The starting design was an antibody Fv set against a glutaredoxin from Brevibacillus.

Target: MANTVIIYTQTTCGPCQEEKMWLTSQQVAFEDRDIRKNDAYFQEAISLGASMTPVTLIKKEDGEDIIIHGFDKEALKEALSL

Starting design: VH: QVQLQESGPGLVAPSQSLSITCTVSGFPLSSSILNWVRQPPGKGLEWLGMILSSGVVFYNSALKSRLSISKDNSKSQVFLKMNSLHTDDTARYYCARMINMDLIYWGQGTTLTVSS VL: DIVLTQSPASLSASVGETVTITCRASGNIDKNLAWYQQKQGKSPQLLVYYADNLLDGVPSRFSGSGSGTQYSLKINSLQPEDFGSYYCQHQSLTESTFGGGTKLEIK

Modelled complex:
């Protein structure tokens, strides 16, 4: 069952880079949405309750969406069953 | 050609309310993010708030209790309302269009004087 | 909330000189800082975004730098049109703040 993983990021965001590197190391595919390059991504991040980046949206195929604020490895492990 | 034009009452007495209108052209307001910024005479810039394309608004936390920002997409207008005016609210009021998180297009501003 | 402390508040310089204006943030802002120029009687104009990116059309004598809490705007070889006020600005996702400004005057 494939989850969709979306990360809302900013250019040169340290925690954003750390999260992406970690997800890659876990063989988790994700879409990177840079909020400084697209006003729609900026507004999407705000609608998810973001006050900072990264914000990770995990869309479960058969379940509720999970929103993770900041690079939270423990929350990501739990949400992605890693 | 992107244009923003502010208009307002010019002079208002203390304790009354302010309403300033930003009329825009050259871009679709319905998909745009607009900000309000003010500048007291001889002083710096102060951010007041922003309205997202959806109509969701965020305010300067220090002024939030007195501010209201709204818009009418069909009229291409953004509104700033401020209650309980003080003489310290005397300033030039700007609207500005945000693009990629930066304030790219600014109106010329309109002066509000709050005087008894 | 982030507070930006800009210095100096005013600065006198001659045409041809190089000046540096600084902006200190009360916490790490990760380069989420812009610089604006405001000539007397005019609206502000963006010069630098994301700390060190020059907006297209801005003269190359302007440059921004910094990271974390410390940021600078440098103006090499001042021209007559560079005199005015300069503001740093931080944009979080939902709130914005400006520095107190620097007035750059001709000596």
């Amino acid at each position: 069952m494939a989850n969709t993983v979306i990360i809302y990021t900013q250019t040169t965001c340290g925690p954003c880079q750390e999260e992406k590197m970690w997800l890659t190391s876990q063989q988790v595919a994700f879409e990177d949405r840079d909020i400084r390059k697209n006003d729609a991504y900026f507004q999407e991040a705000i609608s998810l309750g973001a006050s900072m980046t990264p914000v990770t949206l995990i869309k479960k195929e058969d379940g509720e969406d999970i929103i993770i604020h900041g690079f939270d490895k423990e929350a990501l492990k739990e949400a992605l069953s890693l | 050609q992107v244009q923003l034009q502010e208009s307002g009452p010019g002079l208002v007495a203390p304790s009354q309310s302010l309403s300033i209108t930003c009329t825009v052209s050259g871009f679709p307001l319905s998909s745009s993010i607009l900000n309000w910024v003010r500048q007291p005479p001889g002083k710096g810039l102060e951010w007041l708030g922003m309205i997202l394309s959806s109509g969701v608004v965020f305010y300067n936390s220090a002024l939030k209790s007195r501010l209201s920002i709204s818009k009418d997409n069909s009229k291409s207008q953004v509104f700033l309302k401020m209650n309980s005016l003080h003489t310290d609210d005397t300033a030039r009021y700007y609207c500005a269009r945000m693009i990629n998180m930066d304030l790219i297009y600014w109106g010329q501003g309109t002066t509000l004087t709050v005087s008894s | 909330d982030i507070v930006l402390t800009q210095s100096p508040a005013s600065l006198s310089a001659s045409v041809g000189e190089t000046v540096t204006i600084t902006c200190r943030a009360s916490g790490n802002i990760d380069k989420n800082l812009a610089w604006y120029q405001q000539k007397q009687g005019k609206s502000p104009q963006l010069l630098v975004y994301y700390a060190d990116n020059l907006l297209d059309g801005v003269p190359s004598r302007f440059s921004g730098s910094g990271s974390g809490t410390q940021y600078s705007l440098k103006i090499n070889s001042l021209q007559p049109e560079d005199f005015g006020s300069y503001y740093c600005q931080h944009q979080s996702l939902t709130e914005s703040t400006f520095g107190g400004g620097t007035k750059l005057e001709i000596k």

All structures and binding effects described here came from computer prediction, with no laboratory testing. Numbering runs sequentially along each chain. Binder residues are marked VH or VL, and unmarked ones belong to the target.

VH lay against the helix bearing Asp39, Phe42, Gln43 and Ile46. VH Met101 and VL Leu93 both reached Ile35 and Phe42, while VH Asp102 formed a salt bridge with Arg36. VL Tyr50 rested on the loop carrying Thr11 and Thr12.

## Candidate 1

The swaps were VH leucine 52 to asparagine, serine 54 to threonine and aspartate 102 to methionine. The old residues had packed on Ile46, grazed Gln43 and paired with Arg36, respectively. In this variant, the predicted interaction with the target was weakened. VH Asn52 only brushed Ile46, and uncharged VH Met102 could not form the salt bridge. Either loss could have mattered.

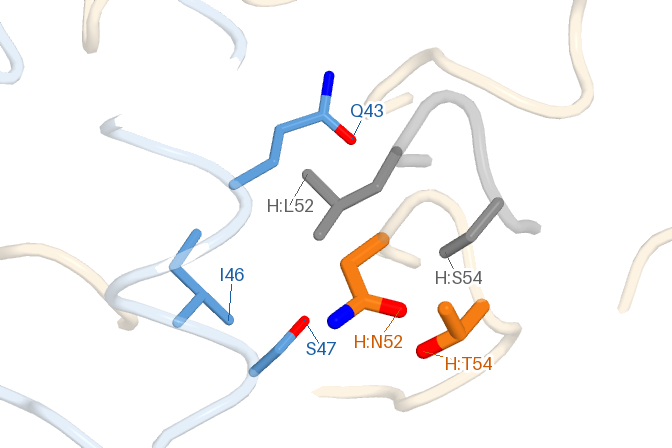
VH leucine 52 to asparagine and serine 54 to threonine near Gln43 and Ile46, with old side chains gray, new ones orange and target residues blue. The close-ups each come from a single predicted structure, whose polar contacts are dashed; the description keeps to bonds found in a majority of the models.

## Candidate 2

VH leucine 52, on Ile46, went to tyrosine, and isoleucine 99, grazing Asp39, to threonine. VL tyrosine 50, on Thr11, Thr12 and Arg36, went to glycine, and leucine 93, on Ile35, Phe42 and Ala50 to Met52, to valine. Predicted binding was far weaker than that of the running best. No reliable complex emerged, so the cause was unclear, although both VL swaps removed packing surface.

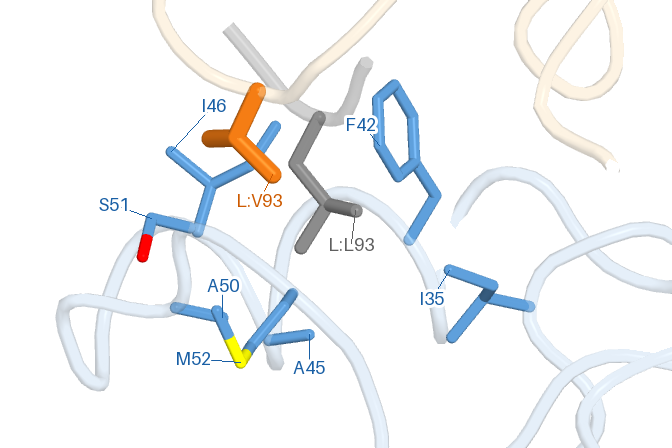
VL leucine 93 to valine near Ile35, Phe42 and Met52.

## Candidate 3

This candidate changed VH asparagine 100, which touched Arg36, Lys37 and Asp39, to histidine. It also changed VL serine 92, which had no lasting contact, to asparagine, and leucine 93, beside Ile35 and Phe42, to phenylalanine. Versus the running best, it was predicted to be the stronger binder, and all three swaps were carried forward. VH His100 added hydrogen bonds to Arg36. VL Phe93 kept the leucine's partners and reached Thr53, plausibly filling this largely hydrophobic patch more fully.

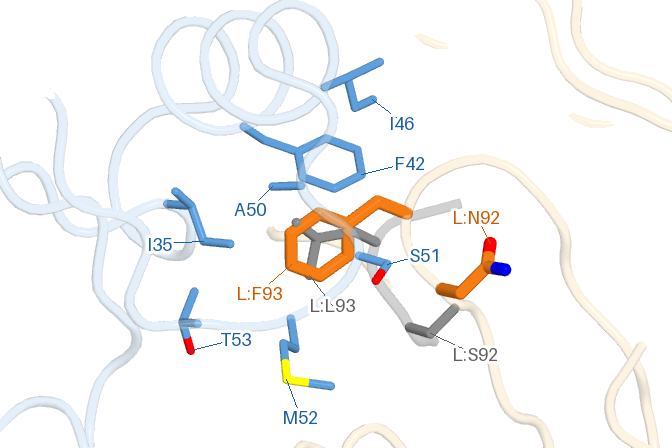
VL leucine 93 to phenylalanine and serine 92 to asparagine near Phe42, Met52 and Thr53.

## Candidate 4

VH isoleucine 99, grazing Asp39, went to valine. In VL, asparagine 92, grazing Ala50 and Ser51, went to threonine; phenylalanine 93, in the hydrophobic patch, to leucine; and serine 96, without steady contact, to alanine. Together these swaps disfavored predicted binding. VL Leu93 lost Thr53 but gained Ala45, Ile46 and a backbone hydrogen bond to Ser51, so the contacts offered no clear explanation.

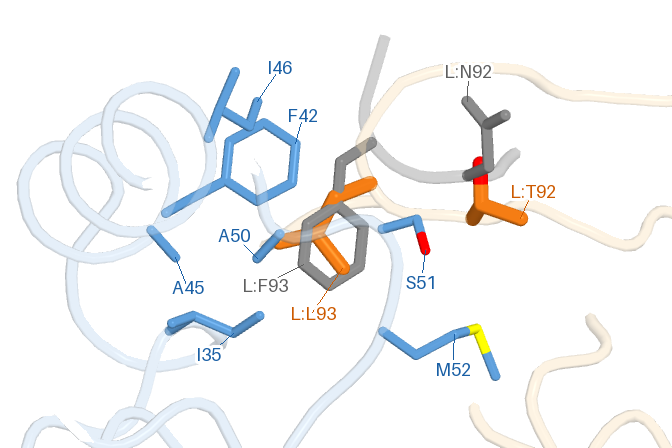
VL phenylalanine 93 to leucine and asparagine 92 to threonine near Phe42, Ile46 and Ser51.

## Candidate 5

On the target helix, VH isoleucine 33 went to leucine and leucine 52 to glutamate. VL aspartate 30, grazing Met52, went to leucine, and tyrosine 50, now on Gln10, Thr12 and Cys13, to serine. The swaps sharply reduced predicted affinity, and the binder found no dependable placement. A charge beside hydrophobic Ile46 was one possible cause.

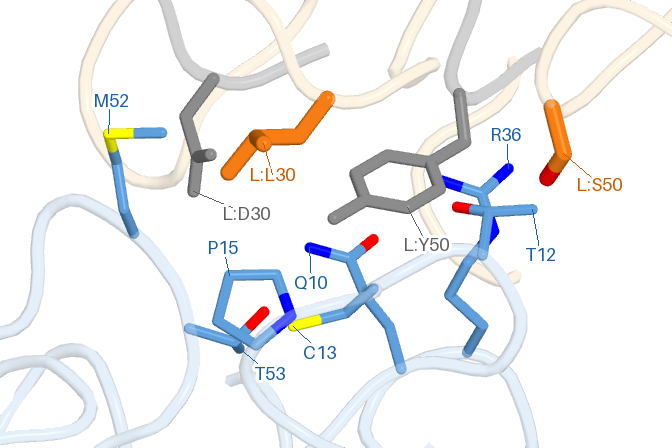
VL tyrosine 50 to serine and aspartate 30 to leucine near Gln10, Thr12 and Met52.

## Candidate 6

VH serine 53, hydrogen-bonded to Gln43, went to threonine. VL tyrosine 50, on the Gln10 loop, went to asparagine, and threonine 94, on Ile46, to serine. The predicted interaction was roughly preserved, and the running best stayed unchanged. VH Thr53 kept the hydrogen bonds and added packing, while both VL positions largely let go. Their old contacts were apparently dispensable or offset elsewhere.

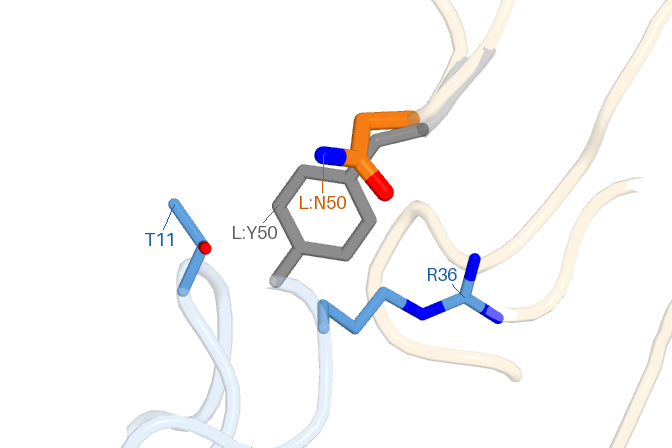
VL tyrosine 50 to asparagine near Thr11 and Arg36, with the old binder laid onto the new pose.

## Candidate 7

VH methionine 101, spanning Gln10, Ile35, Arg36 and Phe42, went to leucine. In VL, asparagine 32, hydrogen-bonded to Gln10, went to tryptophan; tyrosine 49, on Arg36, to phenylalanine; and aspartate 52, grazing Thr12, to threonine. Binding was computed to be much weaker than that of the running best. VH Leu101 missed Gln10, VL Trp32 replaced the hydrogen bond with packing, and VL Phe49 left Arg36. Branched leucine may have fitted less well than flexible methionine.

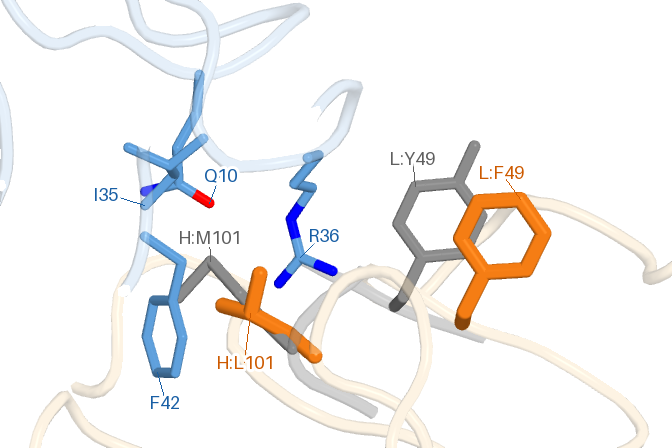
VH methionine 101 to leucine and VL tyrosine 49 to phenylalanine near Gln10, Arg36 and Phe42.

## Candidate 8

VH isoleucine 33 and leucine 52, both on the helix, each went to valine, and methionine 101, between Gln10 and Phe42, to alanine. VL tyrosine 50, on the Gln10 loop, went to phenylalanine. Versus the running best, this was predicted to be by far the weaker binder. VH Ala101 retained only Phe42, and each valine lost a partner, suggesting an underfilled interface.

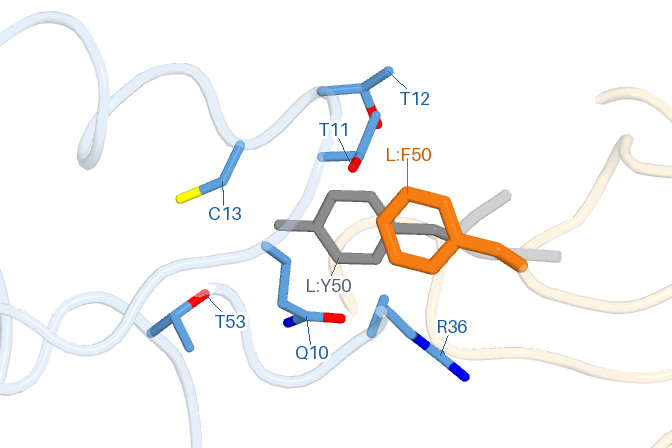
VL tyrosine 50 to phenylalanine near Gln10, Thr11 and Arg36.

## Candidate 9

VH leucine 52, on Gln43 and Ile46, went to valine, and aspartate 102, paired with Arg36, to glycine. VL aspartate 30, grazing Met52, went to phenylalanine, and tyrosine 49, on Arg36, to histidine. This combination strongly disfavored modelled binding. VH Val52 only skimmed the helix, and the other new residues made no lasting contact. Stripping Arg36 of both its salt bridge and a neighboring ring probably contributed.

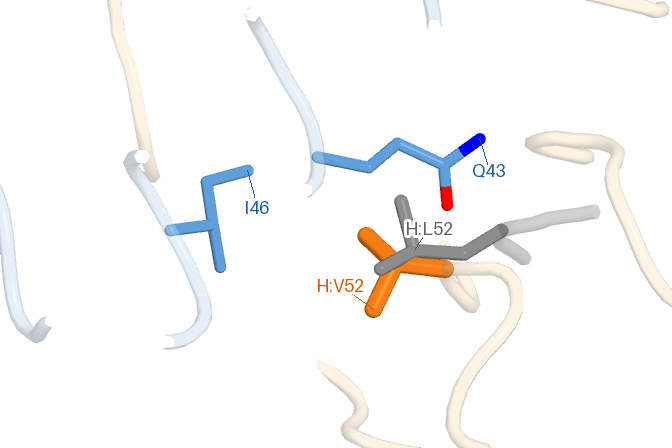
VH leucine 52 to valine near Gln43 and Ile46.

## Candidate 10

The swaps were VH leucine 34 to methionine and isoleucine 99 to valine, with VL tyrosine 49 to tryptophan and leucine 55 to glutamate. Only VL Tyr49, a framework residue on Arg36, had made firm contact. The swaps enhanced predicted affinity, and all were kept. VL Trp49 touched Thr11 as well as Arg36, while the others remained peripheral. A broad indole ring suits packing against arginine, making it a plausible but untested source of the gain.

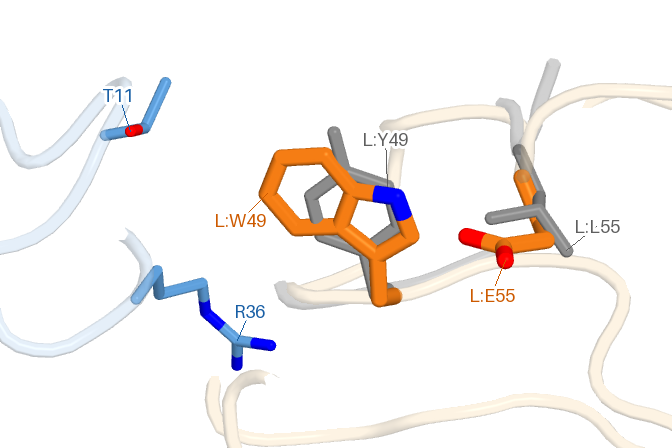
VL tyrosine 49 to tryptophan and leucine 55 to glutamate near Thr11 and Arg36.

## Candidate 11

VH leucine 52 went to glutamate and phenylalanine 58 to tyrosine; both had covered Ile46. VL aspartate 30, now on Met52, went to serine, and asparagine 92, grazing Ala50 and Ser51, to aspartate. The modelled interaction was weakened. VH Glu52 kept Gln43 but lost Ile46, whereas the other positions held their contacts. A carboxylate was probably a poor cover for that hydrophobic side chain.

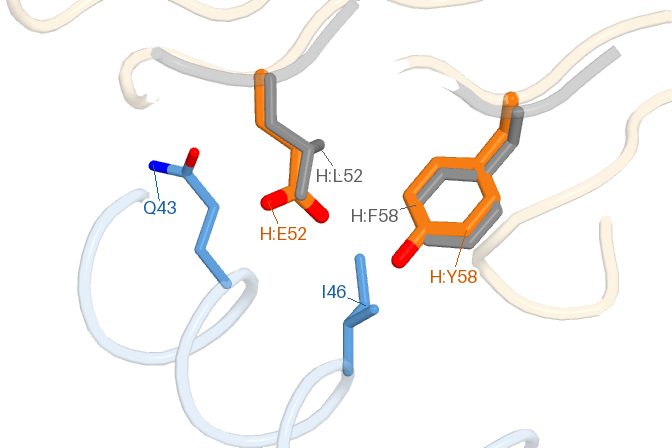
VH leucine 52 to glutamate and phenylalanine 58 to tyrosine near Gln43 and Ile46.

## Candidate 12

VH phenylalanine 58 went to lysine and VL threonine 94 to valine; both had touched Ile46. VL tyrosine 50, on the Gln10 loop, went to lysine, and asparagine 92, near Ser51, to tyrosine. Predicted binding was weaker than that of the running best. VL Lys50 hydrogen-bonded to the Thr12 backbone, but VL Asn53 lost its bond to that residue. Reduced packing on Ile46, and a positive charge beside Arg36, may both have been costly.

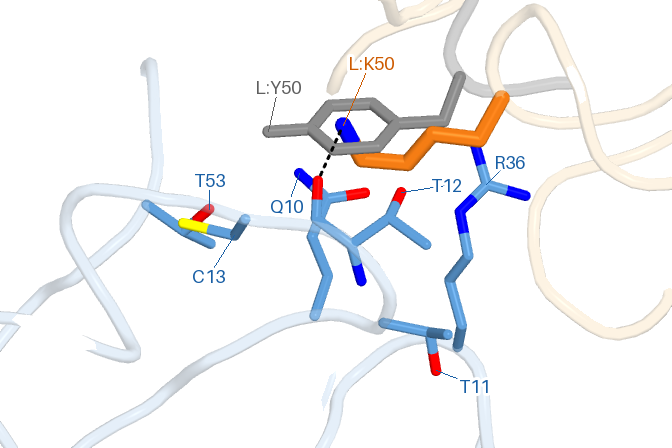
VL tyrosine 50 to lysine near Gln10, Thr12 and Arg36.

## Candidate 13

VH leucine 52, on Gln43 and Ile46, went to phenylalanine. In VL, aspartate 30, on Met52, went to tyrosine; lysine 31, grazing Thr12, to aspartate; and threonine 94, on Ile46, to serine. This was predicted to be the stronger binder, and it became the running best with all four swaps. VH Phe52 extended to Phe42, VL Tyr30 stayed on Met52, and hydrogen bonding to Gln43 passed from VH Ser53 to VH Ser54. Broader nonpolar coverage of the helix may have helped.

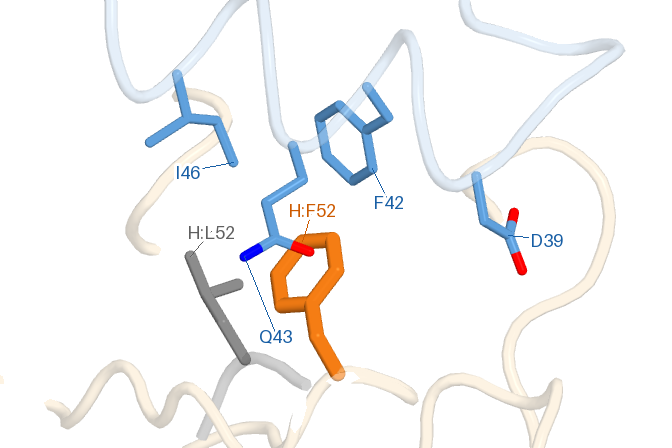
VH leucine 52 to phenylalanine near Phe42, Gln43 and Ile46.

## Candidate 14

VH phenylalanine 52, on the helix, went to leucine, and methionine 101, reaching Gln10, to valine. VL asparagine 32, bonded to Gln10, went to valine, and tyrosine 50, on the same loop, to phenylalanine. These swaps heavily disfavored predicted binding. VH Leu52 lost Phe42, VH Val101 lost Gln10, and VL Val32 had no polar side chain to offer. The losses probably added up.

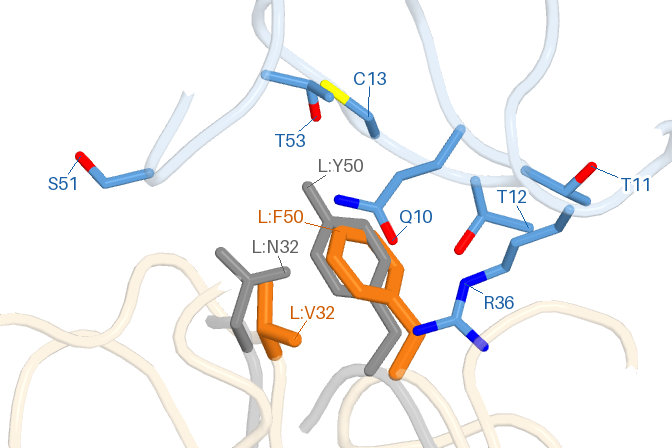
VL tyrosine 50 to phenylalanine and asparagine 32 to valine near Gln10, Thr12 and Arg36.

## Candidate 15

VH phenylalanine 52 went to lysine and methionine 101 to arginine; both had packed on Phe42. VL serine 94, grazing Ile46, went to asparagine. The swaps greatly reduced predicted affinity, leaving no trustworthy model of the complex. Positive charges probably suited neither the hydrophobic surface nor nearby Arg36.

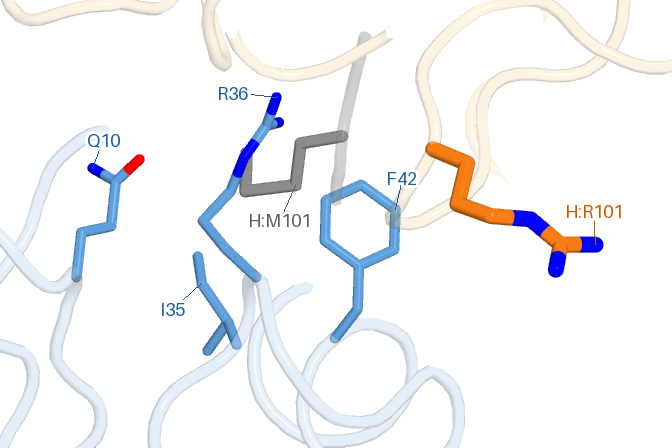
VH methionine 101 to arginine near Ile35, Arg36 and Phe42.

## Candidate 16

VH methionine 50, grazing Ile46, went to alanine, and phenylalanine 52, on the helix, to histidine. VL tyrosine 50, on the Gln10 loop, went to phenylalanine, and glutamine 91, grazing Phe42, to tryptophan. The computed interaction was severely weakened. Both VH positions lost Ile46, a possible cause, although VL Trp91 packed on Phe42. VL Phe50 kept the tyrosine's partners, so its contacts revealed no penalty.

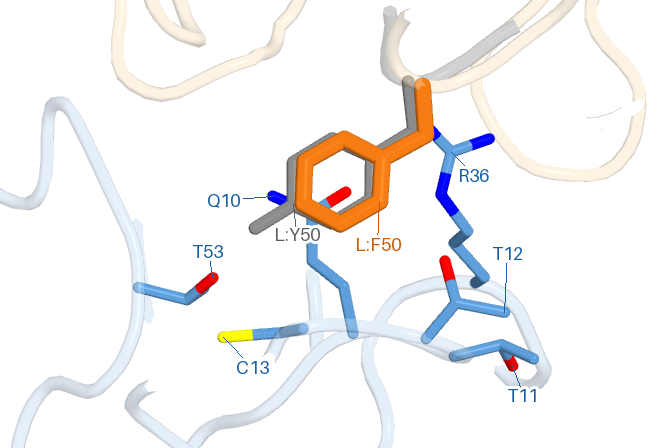
VL tyrosine 50 to phenylalanine near Gln10, Thr12 and Cys13.

## Candidate 17

VH phenylalanine 52 and methionine 101, both on Phe42, each went to tyrosine. VL tryptophan 49, on Thr11 and Arg36, went to phenylalanine. Predicted binding was far weaker than that of the running best, and no convincing arrangement was found. A rigid ring may have crowded VH position 101. Tyrosine at VH position 52 had also accompanied an unresolved complex in candidate 2.

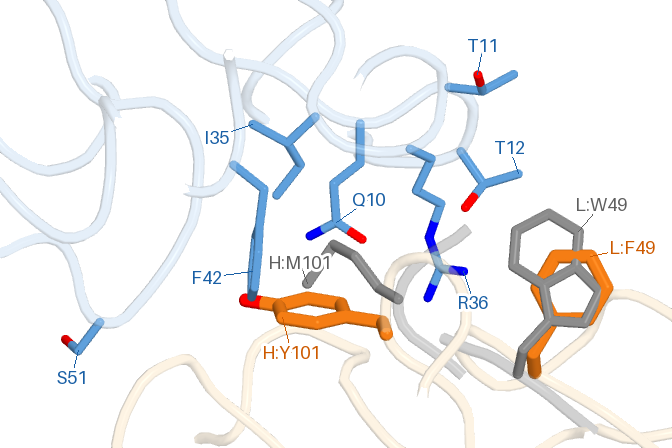
VH methionine 101 to tyrosine and VL tryptophan 49 to phenylalanine near Thr11, Arg36 and Phe42.

## Candidate 18

VH histidine 100, on Arg36, went to asparagine. In VL, tyrosine 30, on Met52, went to aspartate; asparagine 92, grazing Ser51, to serine; and phenylalanine 93, in the hydrophobic patch, to leucine. Versus the running best, this was predicted to be much the weaker binder. VH Asn100 traded Arg36 for Asp39, VL Asp30 traded Met52 for Thr12, and VL Leu93 lost Ile46 and Thr53. New backbone hydrogen bonds apparently could not replace the packing of the rings.

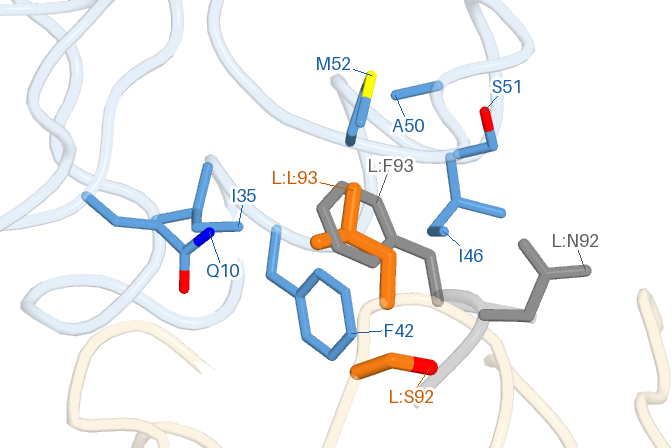
VL phenylalanine 93 to leucine and asparagine 92 to serine near Phe42, Ile46 and Met52.

## The resulting design

The best design overall was candidate 13, which also carried the swaps of candidates 3 and 10. Its interface was modelled with confidence, and its predicted binding far exceeded that of the starting design.

Final design: VH: QVQLQESGPGLVAPSQSLSITCTVSGFPLSSSIMNWVRQPPGKGLEWLGMIFSSGVVFYNSALKSRLSISKDNSKSQVFLKMNSLHTDDTARYYCARMVHMDLIYWGQGTTLTVSS VL: DIVLTQSPASLSASVGETVTITCRASGNIYDNLAWYQQKQGKSPQLLVWYADNLEDGVPSRFSGSGSGTQYSLKINSLQPEDFGSYYCQHQNFSESTFGGGTKLEIK

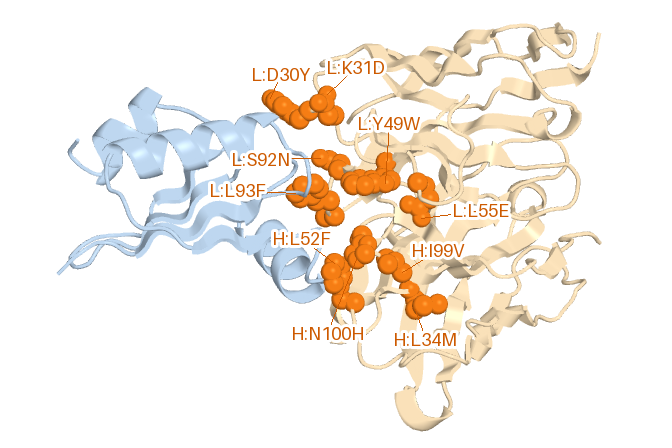
The whole final complex, with the target pale blue, the binder pale orange and side chains that differ from the start as orange spheres.

Because swaps always came in groups, each position's preference remained an inference. The predictions favored broad hydrophobic coverage of Ile35, Phe42 and Ile46, supplied by phenylalanines at VH 52, VH 58 and VL 93 and by flexible methionine at VH 101. Around Arg36, they favored the negative charge of VH Asp102, flanked by the rings of VH His100 and VL Trp49. Small polar side chains served the edges, with VH Ser54 bonding to Gln43, VL Asn32 to Gln10 and VL Asn53 to Thr12. VL Tyr30 covered Met52, and VL Tyr50 lay on the Gln10 loop, where asparagine was tolerated once but phenylalanine appeared only in much poorer candidates.

The predictions argued against replacing VH Met101, removing the salt bridge to Arg36, shrinking VL Phe93 or VL Trp49, and placing small, polar or charged side chains at VH 52, beside Ile46.